Our target is a DUF1330 domain-containing protein from Alphaproteobacteria.

Here is its sequence: MPGYLIFEIEITDEAAWQHYREVAGPIMAAGGGRFVLSGDRIESLEGGWQPATISVVEFPSADAARQFYHSDDYQKVVALRQLASRGKGILVDV

And here is the minibinder we start from: NPYSSLGHHELFQIAKRKLEAKGRSKEYEKFKADVLERARKKVQAIEERERSKKGGITEKEREELIEEAKKLAKKKIIKAIESV

This is the structural model for those sequences.
Amino acid sequence: MPGYLIFEIEITDEAAWQHYREVAGPIMAAGGGRFVLSGDRIESLEGGWQPATISVVEFPSADAARQFYHSDDYQKVVALRQLASRGKGILVDV
Amino acid sequence: NPYSSLGHHELFQIAKRKLEAKGRSKEYEKFKADVLERARKKVQAIEERERSKKGGITEKEREELIEEAKKLAKKKIIKAIESV
Repeated sequence: MPGYLIFEIEITDEAAWQHYREVAGPIMAAGGGRFVLSGDRIESLEGGWQPATISVVEFPSADAARQFYHSDDYQKVVALRQLASRGKGILVDV
Repeated sequence: NPYSSLGHHELFQIAKRKLEAKGRSKEYEKFKADVLERARKKVQAIEERERSKKGGITEKEREELIEEAKKLAKKKIIKAIESV
């Protein structure tokens, strides 16, 4: 059963965001993550929910997603994401 | 202050160039790691307060505190640039 990390992100510093993506991408791939959805053309259908972007990263399991998120390798670069953006993240176990 | 309008990525690049020009590249790498680690821990603590069952902070308060932590990190980089 796959697991998912889902982020809604408002990019506040575009150059810093590009740097984060360059550094984090290989770490995410090495942790078993695969982008299955990344979008910024979002239509709110109900509830008034209008995120700037949605990214969904699929992992082989929820445990793999959890281990990746808390891994030393990823945690070292979390500040790069946080300095470049504003947002929220969740883990979904299916 | 000429640096206050710049983003953190650009400020780090300026600090890097100044320290490397003086042969202090190892000092830059330690400085960058320290700034990022402190920022990460501060944001983590703020988010833990939001999740607290003993009357944590609201989402708006969380966002404000996180923005303050980002400003502090930026201020540290500017200070390092000015001290080189």

Every structure and every change in binding that follows is computed, and none has been checked by measurement.

We begin with H9N+L36I+E59N. Judged against the starting design, this variant's predicted hold is far looser. In the original binder, H9 rests against the target's helical A15, A16 and H19, L36 covers target A79 and L80, and E59 pairs with target K88. The mutations remove a ring, reshape a hydrophobic side chain and erase a charge. No reliable pose emerges, so we cannot say which matters most.

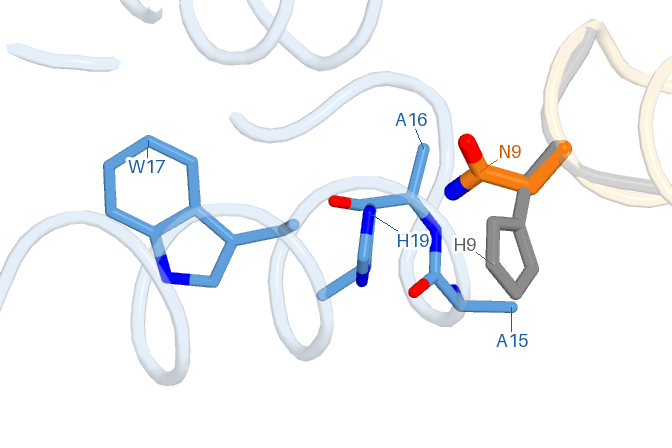
H9N is laid onto the starting pose, with the old side chain gray, the new one orange, and target A15, A16, W17 and H19 blue. Only one of the repeated predictions is pictured each time, with dashes for its possible hydrogen bonds; the text goes by what most predictions agree on, which may be fewer bonds.

Next comes G7Y+R40Y+E59W, which is flagged for a large predicted loss of affinity. Binder G7 only grazes target D13, while R40 hydrogen-bonds to target Q75 and lies against target V78. Three bulky aromatics may be hard to accommodate, and W59 cannot form a salt bridge, but without a dependable pose that explanation is only inference.

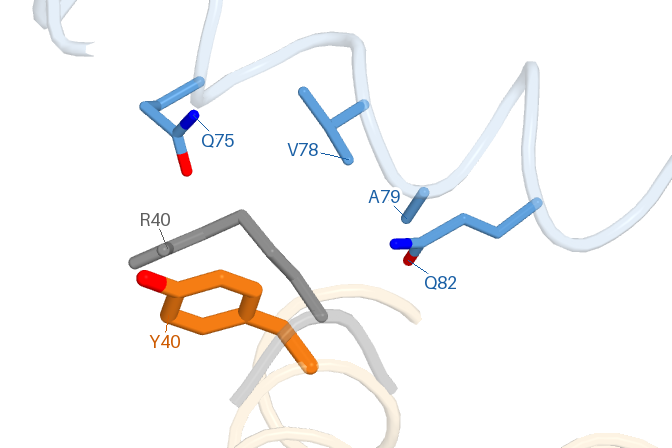
R40Y is overlaid on the starting pose beside target Q75, V78, A79 and Q82.

After H8V+L36V+A73L, the binder is expected to hold on much more loosely than the running best, still our starting design. There, H8 leans on target L83 and A73 just brushes it. The valines may fall short of the target's hydrophobic patch, or the leucine may crowd it; this complex is too uncertain to tell.

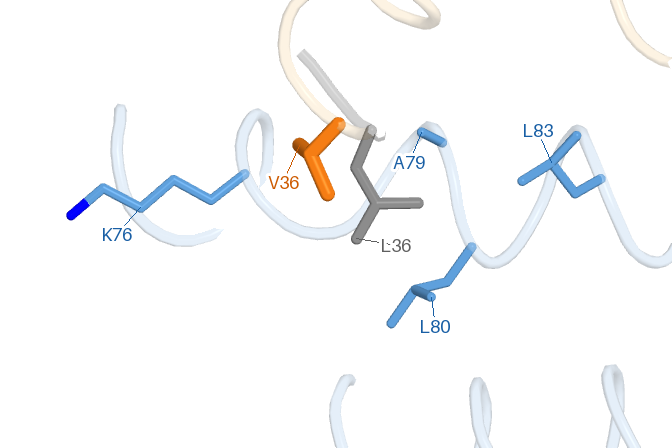
L36V is placed on the starting pose near target K76, A79, L80 and L83.

Carrying E67L+K70S, the binder is predicted to attach far less firmly. Both positions sit on its third helix, where E67 forms a salt bridge with target R86 and K70 hydrogen-bonds to the target backbone at Q82 and S85. We get no trustworthy pose, plausibly because leucine lacks the charge and serine the reach.

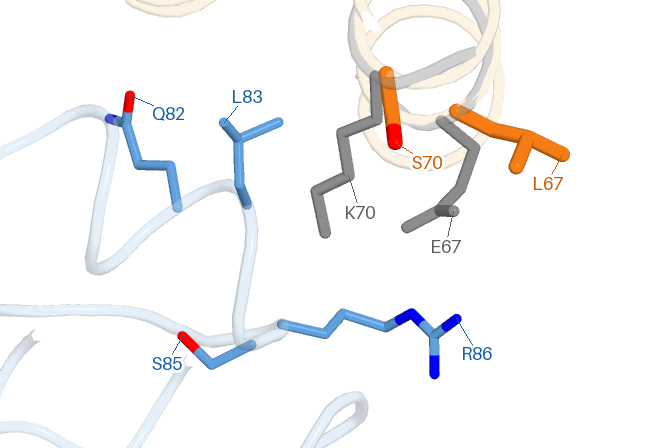
K70S and E67L are overlaid on the starting pose by target Q82, L83, S85 and R86.

Now take H9N+R40K. Against the running best, its modelled grip is much weaker, and its placement is unresolved. Lysine keeps the positive charge but lacks the broad guanidinium group that arginine offers target Q75, while asparagine gives target A15, A16 and H19 less surface than histidine. Either could be responsible.

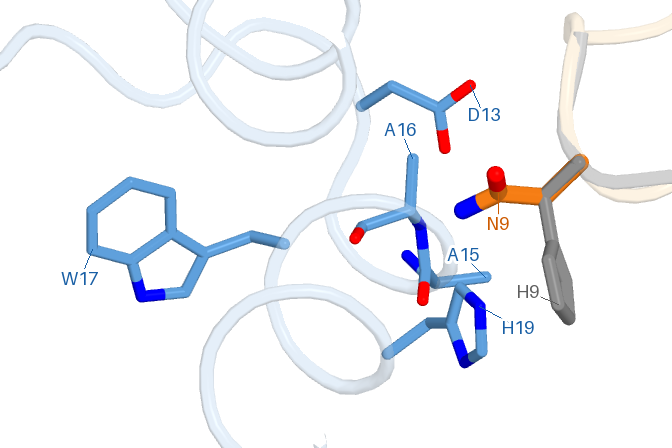
H9N is set on the starting pose among target D13, A15, A16, W17 and H19.

For L36H+R40F, the prediction flags a steep drop in affinity. These positions lie a turn apart on the binder's second helix. A polar ring probably suits target A79 and L80 poorly, and phenylalanine cannot hydrogen-bond to target Q75, though we have no credible pose to inspect.

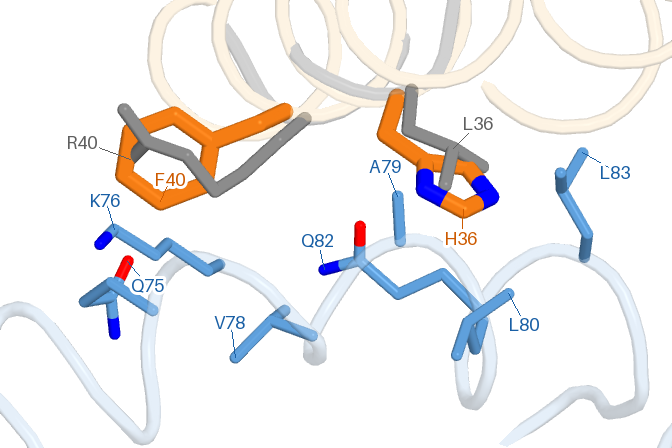
R40F and L36H are laid onto the starting pose along target Q75, V78, A79 and L80.

After S5R+H8Y+A39V, the binder is predicted to hold on more tightly than the running best does. Y8 keeps the contact with target L83 and adds a backbone hydrogen bond to target D13. Where A39 scarcely reached target A79, valine nestles against both it and target L83. Position 5 has no lasting contact before or after. The added contacts may outweigh R40's loss of its hydrogen bond to target Q75 and its packing on target V78, but no single mutation can take the credit. We carry all three forward.

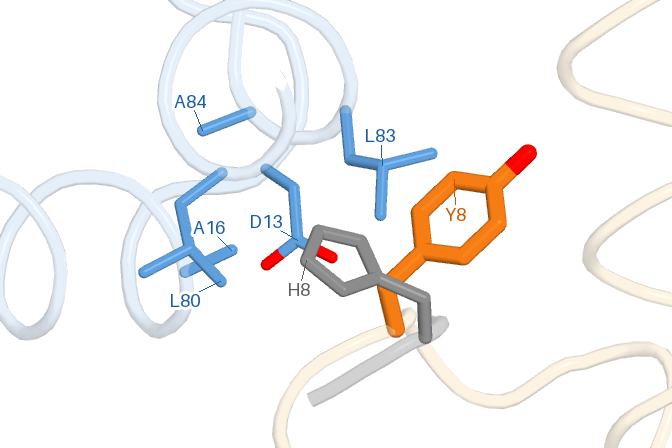
H8Y appears with target D13, A16, L80, L83 and A84.

With E50H+K71L added, the binder is expected to attach far more firmly. Yet neither position steadily touches the target, before or after. The changes turn up elsewhere: R40 regains target V78, R62 hydrogen-bonds to the backbone of target G87, and E67 packs against target R86, while V39 leaves target L83. Perhaps the second and third helices settle differently, but direct contacts do not explain the gain. This becomes the running best.

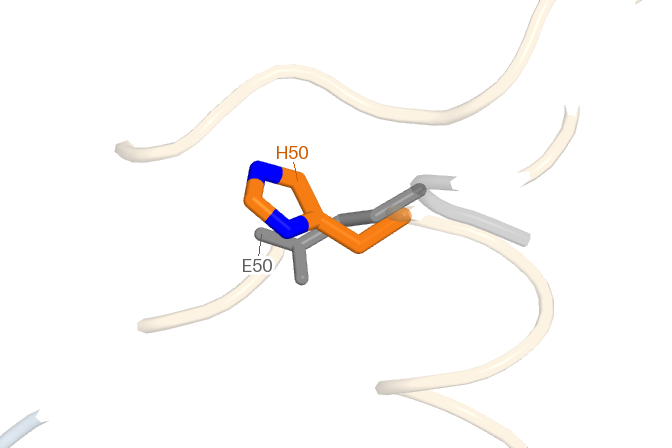
E50H is shown with no target residue close enough to draw.

We turn to V43R+I66K. Judged against the new running best, its computed hold is far looser, with no convincing pose. V43 had been sitting against target Q82, while I66 had no regular target contact. Long, charged side chains here might disturb the interface or the binder's own packing.

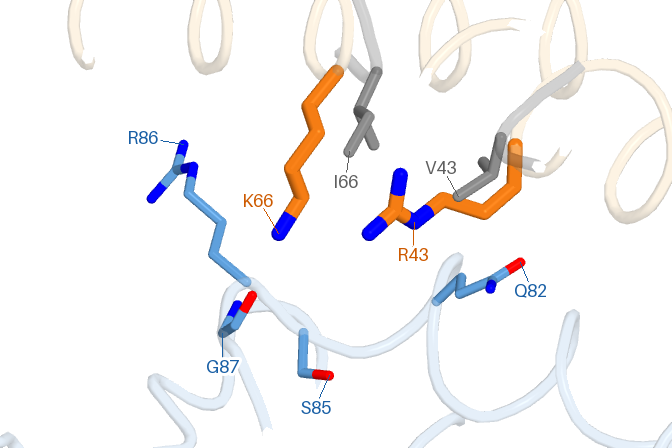
V43R and I66K are overlaid on the earlier pose near target Q82, S85, R86 and G87.

H9Y+K70R draws a flag for a large predicted affinity loss. Y9 keeps histidine's partners, and R70 keeps both hydrogen bonds to the target backbone. However, the arginine brings its positive charge close to target R86, and binder E67 stops packing there. Binder K32 also loses a hydrogen bond to target H19. Repulsion is a reasonable suspect, though the tyrosine may contribute.

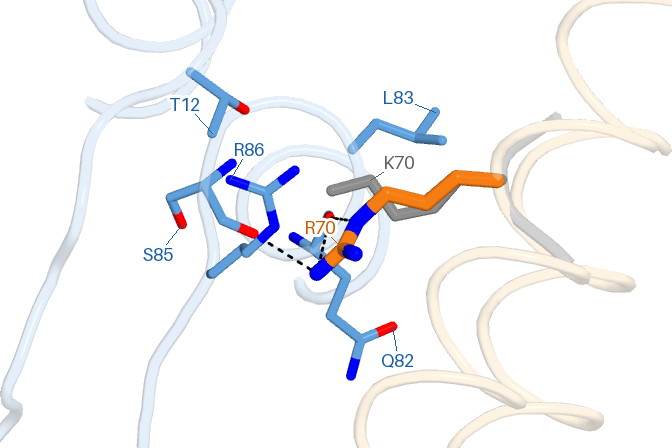
K70R is seen beside target T12, Q82, L83, S85 and R86.

After V43T+A73W, the modelled binder holds on much more loosely than the running best. T43 stays against target Q82 and even adds a hydrogen bond to it. But W73 loses alanine's faint touch on target L83, and R40 slips off target V78. Tryptophan's bulk may shift the helices, or the new bond may not repay the cost of taking threonine out of water.

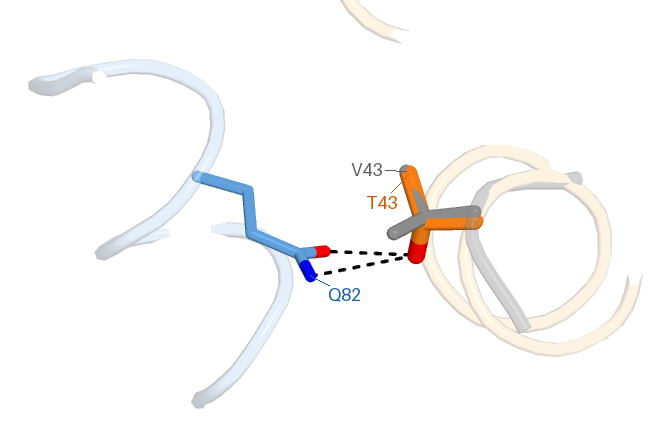
V43T is shown next to target Q82.

Carrying Y8Q+E67N, the binder is predicted to attach far less firmly. It gives up the aromatic ring beside target L83 and the negative charge facing target R86. Weakening two separate anchors could explain why no clear pose is found.

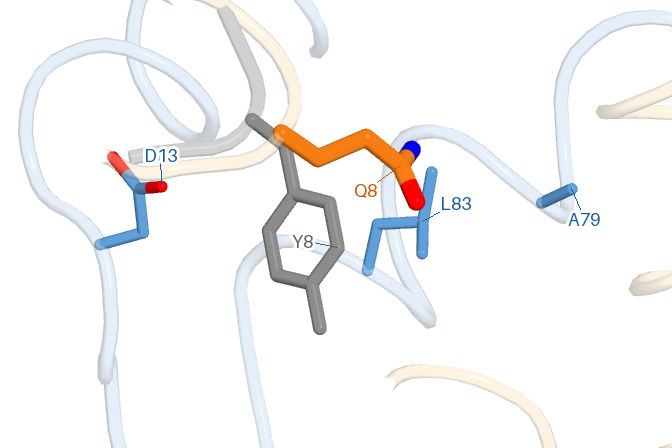
Y8Q is placed on the earlier pose with target D13, A79 and L83.

Consider L36M+A73S. Compared with the running best, its predicted hold is much looser. Methionine still covers target A79 and L80, while serine loses the marginal contact with target L83. Elsewhere, K32 lets go of target H19 and R40 of target V78. A more flexible side chain at 36, or a poorer helix former at 73, may unsettle the fit.

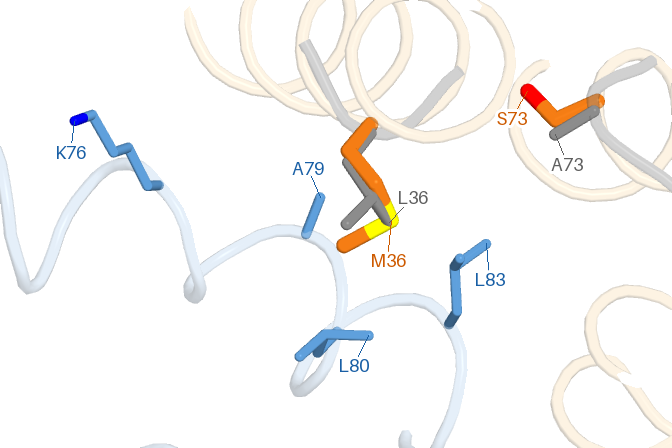
L36M and A73S appear with target K76, A79, L80 and L83.

The flag on Y8L+S83K is a large computed loss of affinity. L8 preserves the backbone hydrogen bond to target D13 and the packing on target L83, and the binder's own position 83 stays out of steady contact. Again K32 loses target H19 and R40 loses target V78, so keeping the local partners may not preserve the wider fit.

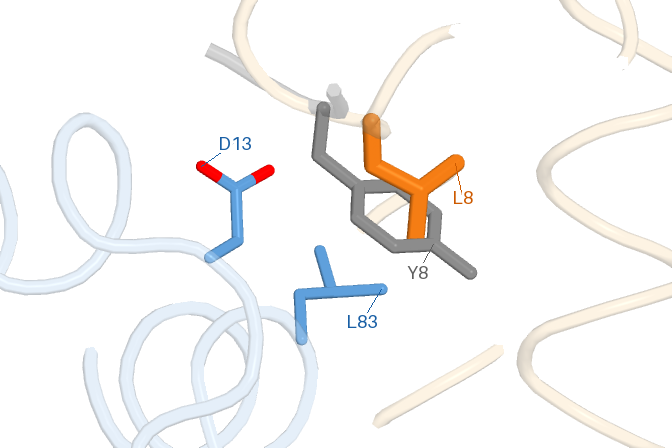
Y8L is shown with target D13 and L83.

After Y8H+H50E+L71K, which restores three starting residues, the binder is expected to hold on far more loosely than the running best. H8 still meets target L83 but lacks the bond to target D13. Positions 50 and 71 remain off the interface, yet R62 loses its bond to target G87. Evidently S5R+A39V alone cannot sustain the full predicted gain.

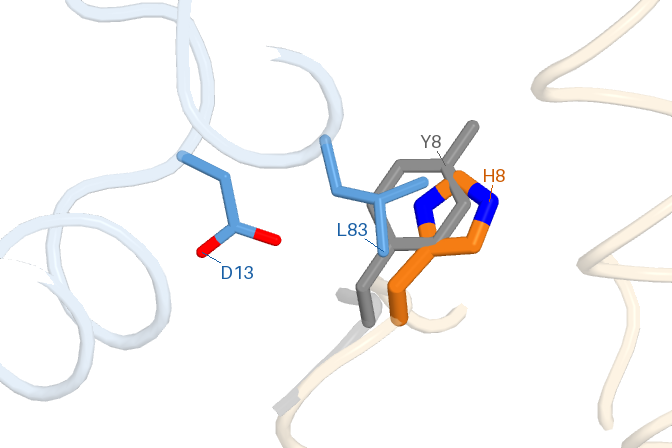
Y8H is drawn beside target D13 and L83.

Carrying L19M+S25T+E48K, the binder is predicted to attach about as firmly as before. None of these positions on its first two helices makes a lasting target contact in either form, which probably explains why even a charge reversal is tolerated. We keep the running best unchanged.

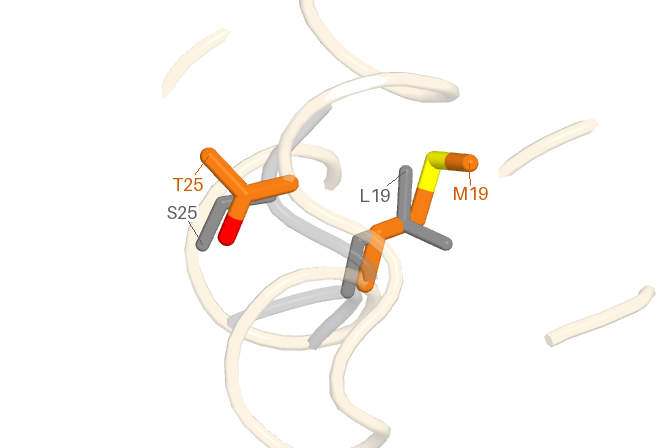
L19M and S25T are shown with no target residue near enough to draw.

Now for Y8W+L36M. Judged against the running best, its modelled hold is far looser. W8 retains tyrosine's contacts and adds a hydrogen bond to the backbone of target L83, and M36 extends its packing to that same residue. Meanwhile, K32 parts from target H19 and R40 from target V78. The local additions may come at the expense of the overall fit.

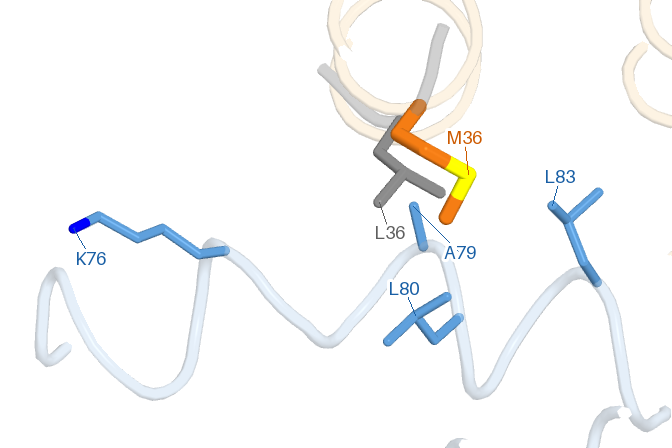
L36M is seen with target K76, A79, L80 and L83.

So the best design overall carries S5R+H8Y+A39V+E50H+K71L. Its interface is confidently modelled, and it is predicted to bind far better than the start.

Here is its sequence: NPYSRLGYHELFQIAKRKLEAKGRSKEYEKFKADVLERVRKKVQAIEERHRSKKGGITEKEREELIEEAKLLAKKKIIKAIESV

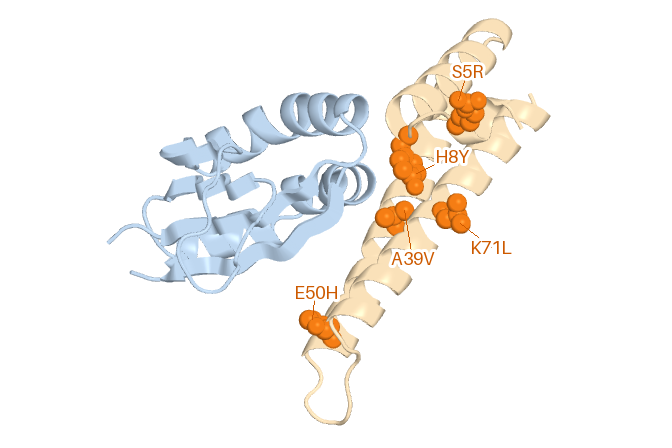
The whole final complex shows the target in pale blue and the binder in pale orange, with side chains that differ from the start as orange spheres.

What does this target want from a binder? The predictions favor tyrosine at 8, leucine at 36 and valine at 39 over the target's hydrophobic A79, L80 and L83. They favor histidine at 9 against target A15, A16 and H19, with lysine at 32 bonding to that target histidine. Along the second helix, they favor a long arginine at 40 across target Q75 and V78, and a compact valine at 43 on target Q82.

On the third helix, they favor a negative glutamate at 67 for target R86, with arginine at 62 and lysine at 70 donating hydrogen bonds to the target backbone. Away from the interface, they favor H50 and L71, tested only together.

What they disfavor comes from combined mutations, so treat it cautiously: shortening the anchoring side chains, removing the charge at 67, bringing positive charge nearer target R86, or replacing L36 or the small A73. An extra contact is no guarantee of better predicted binding, so always check what the rest of the interface gives up.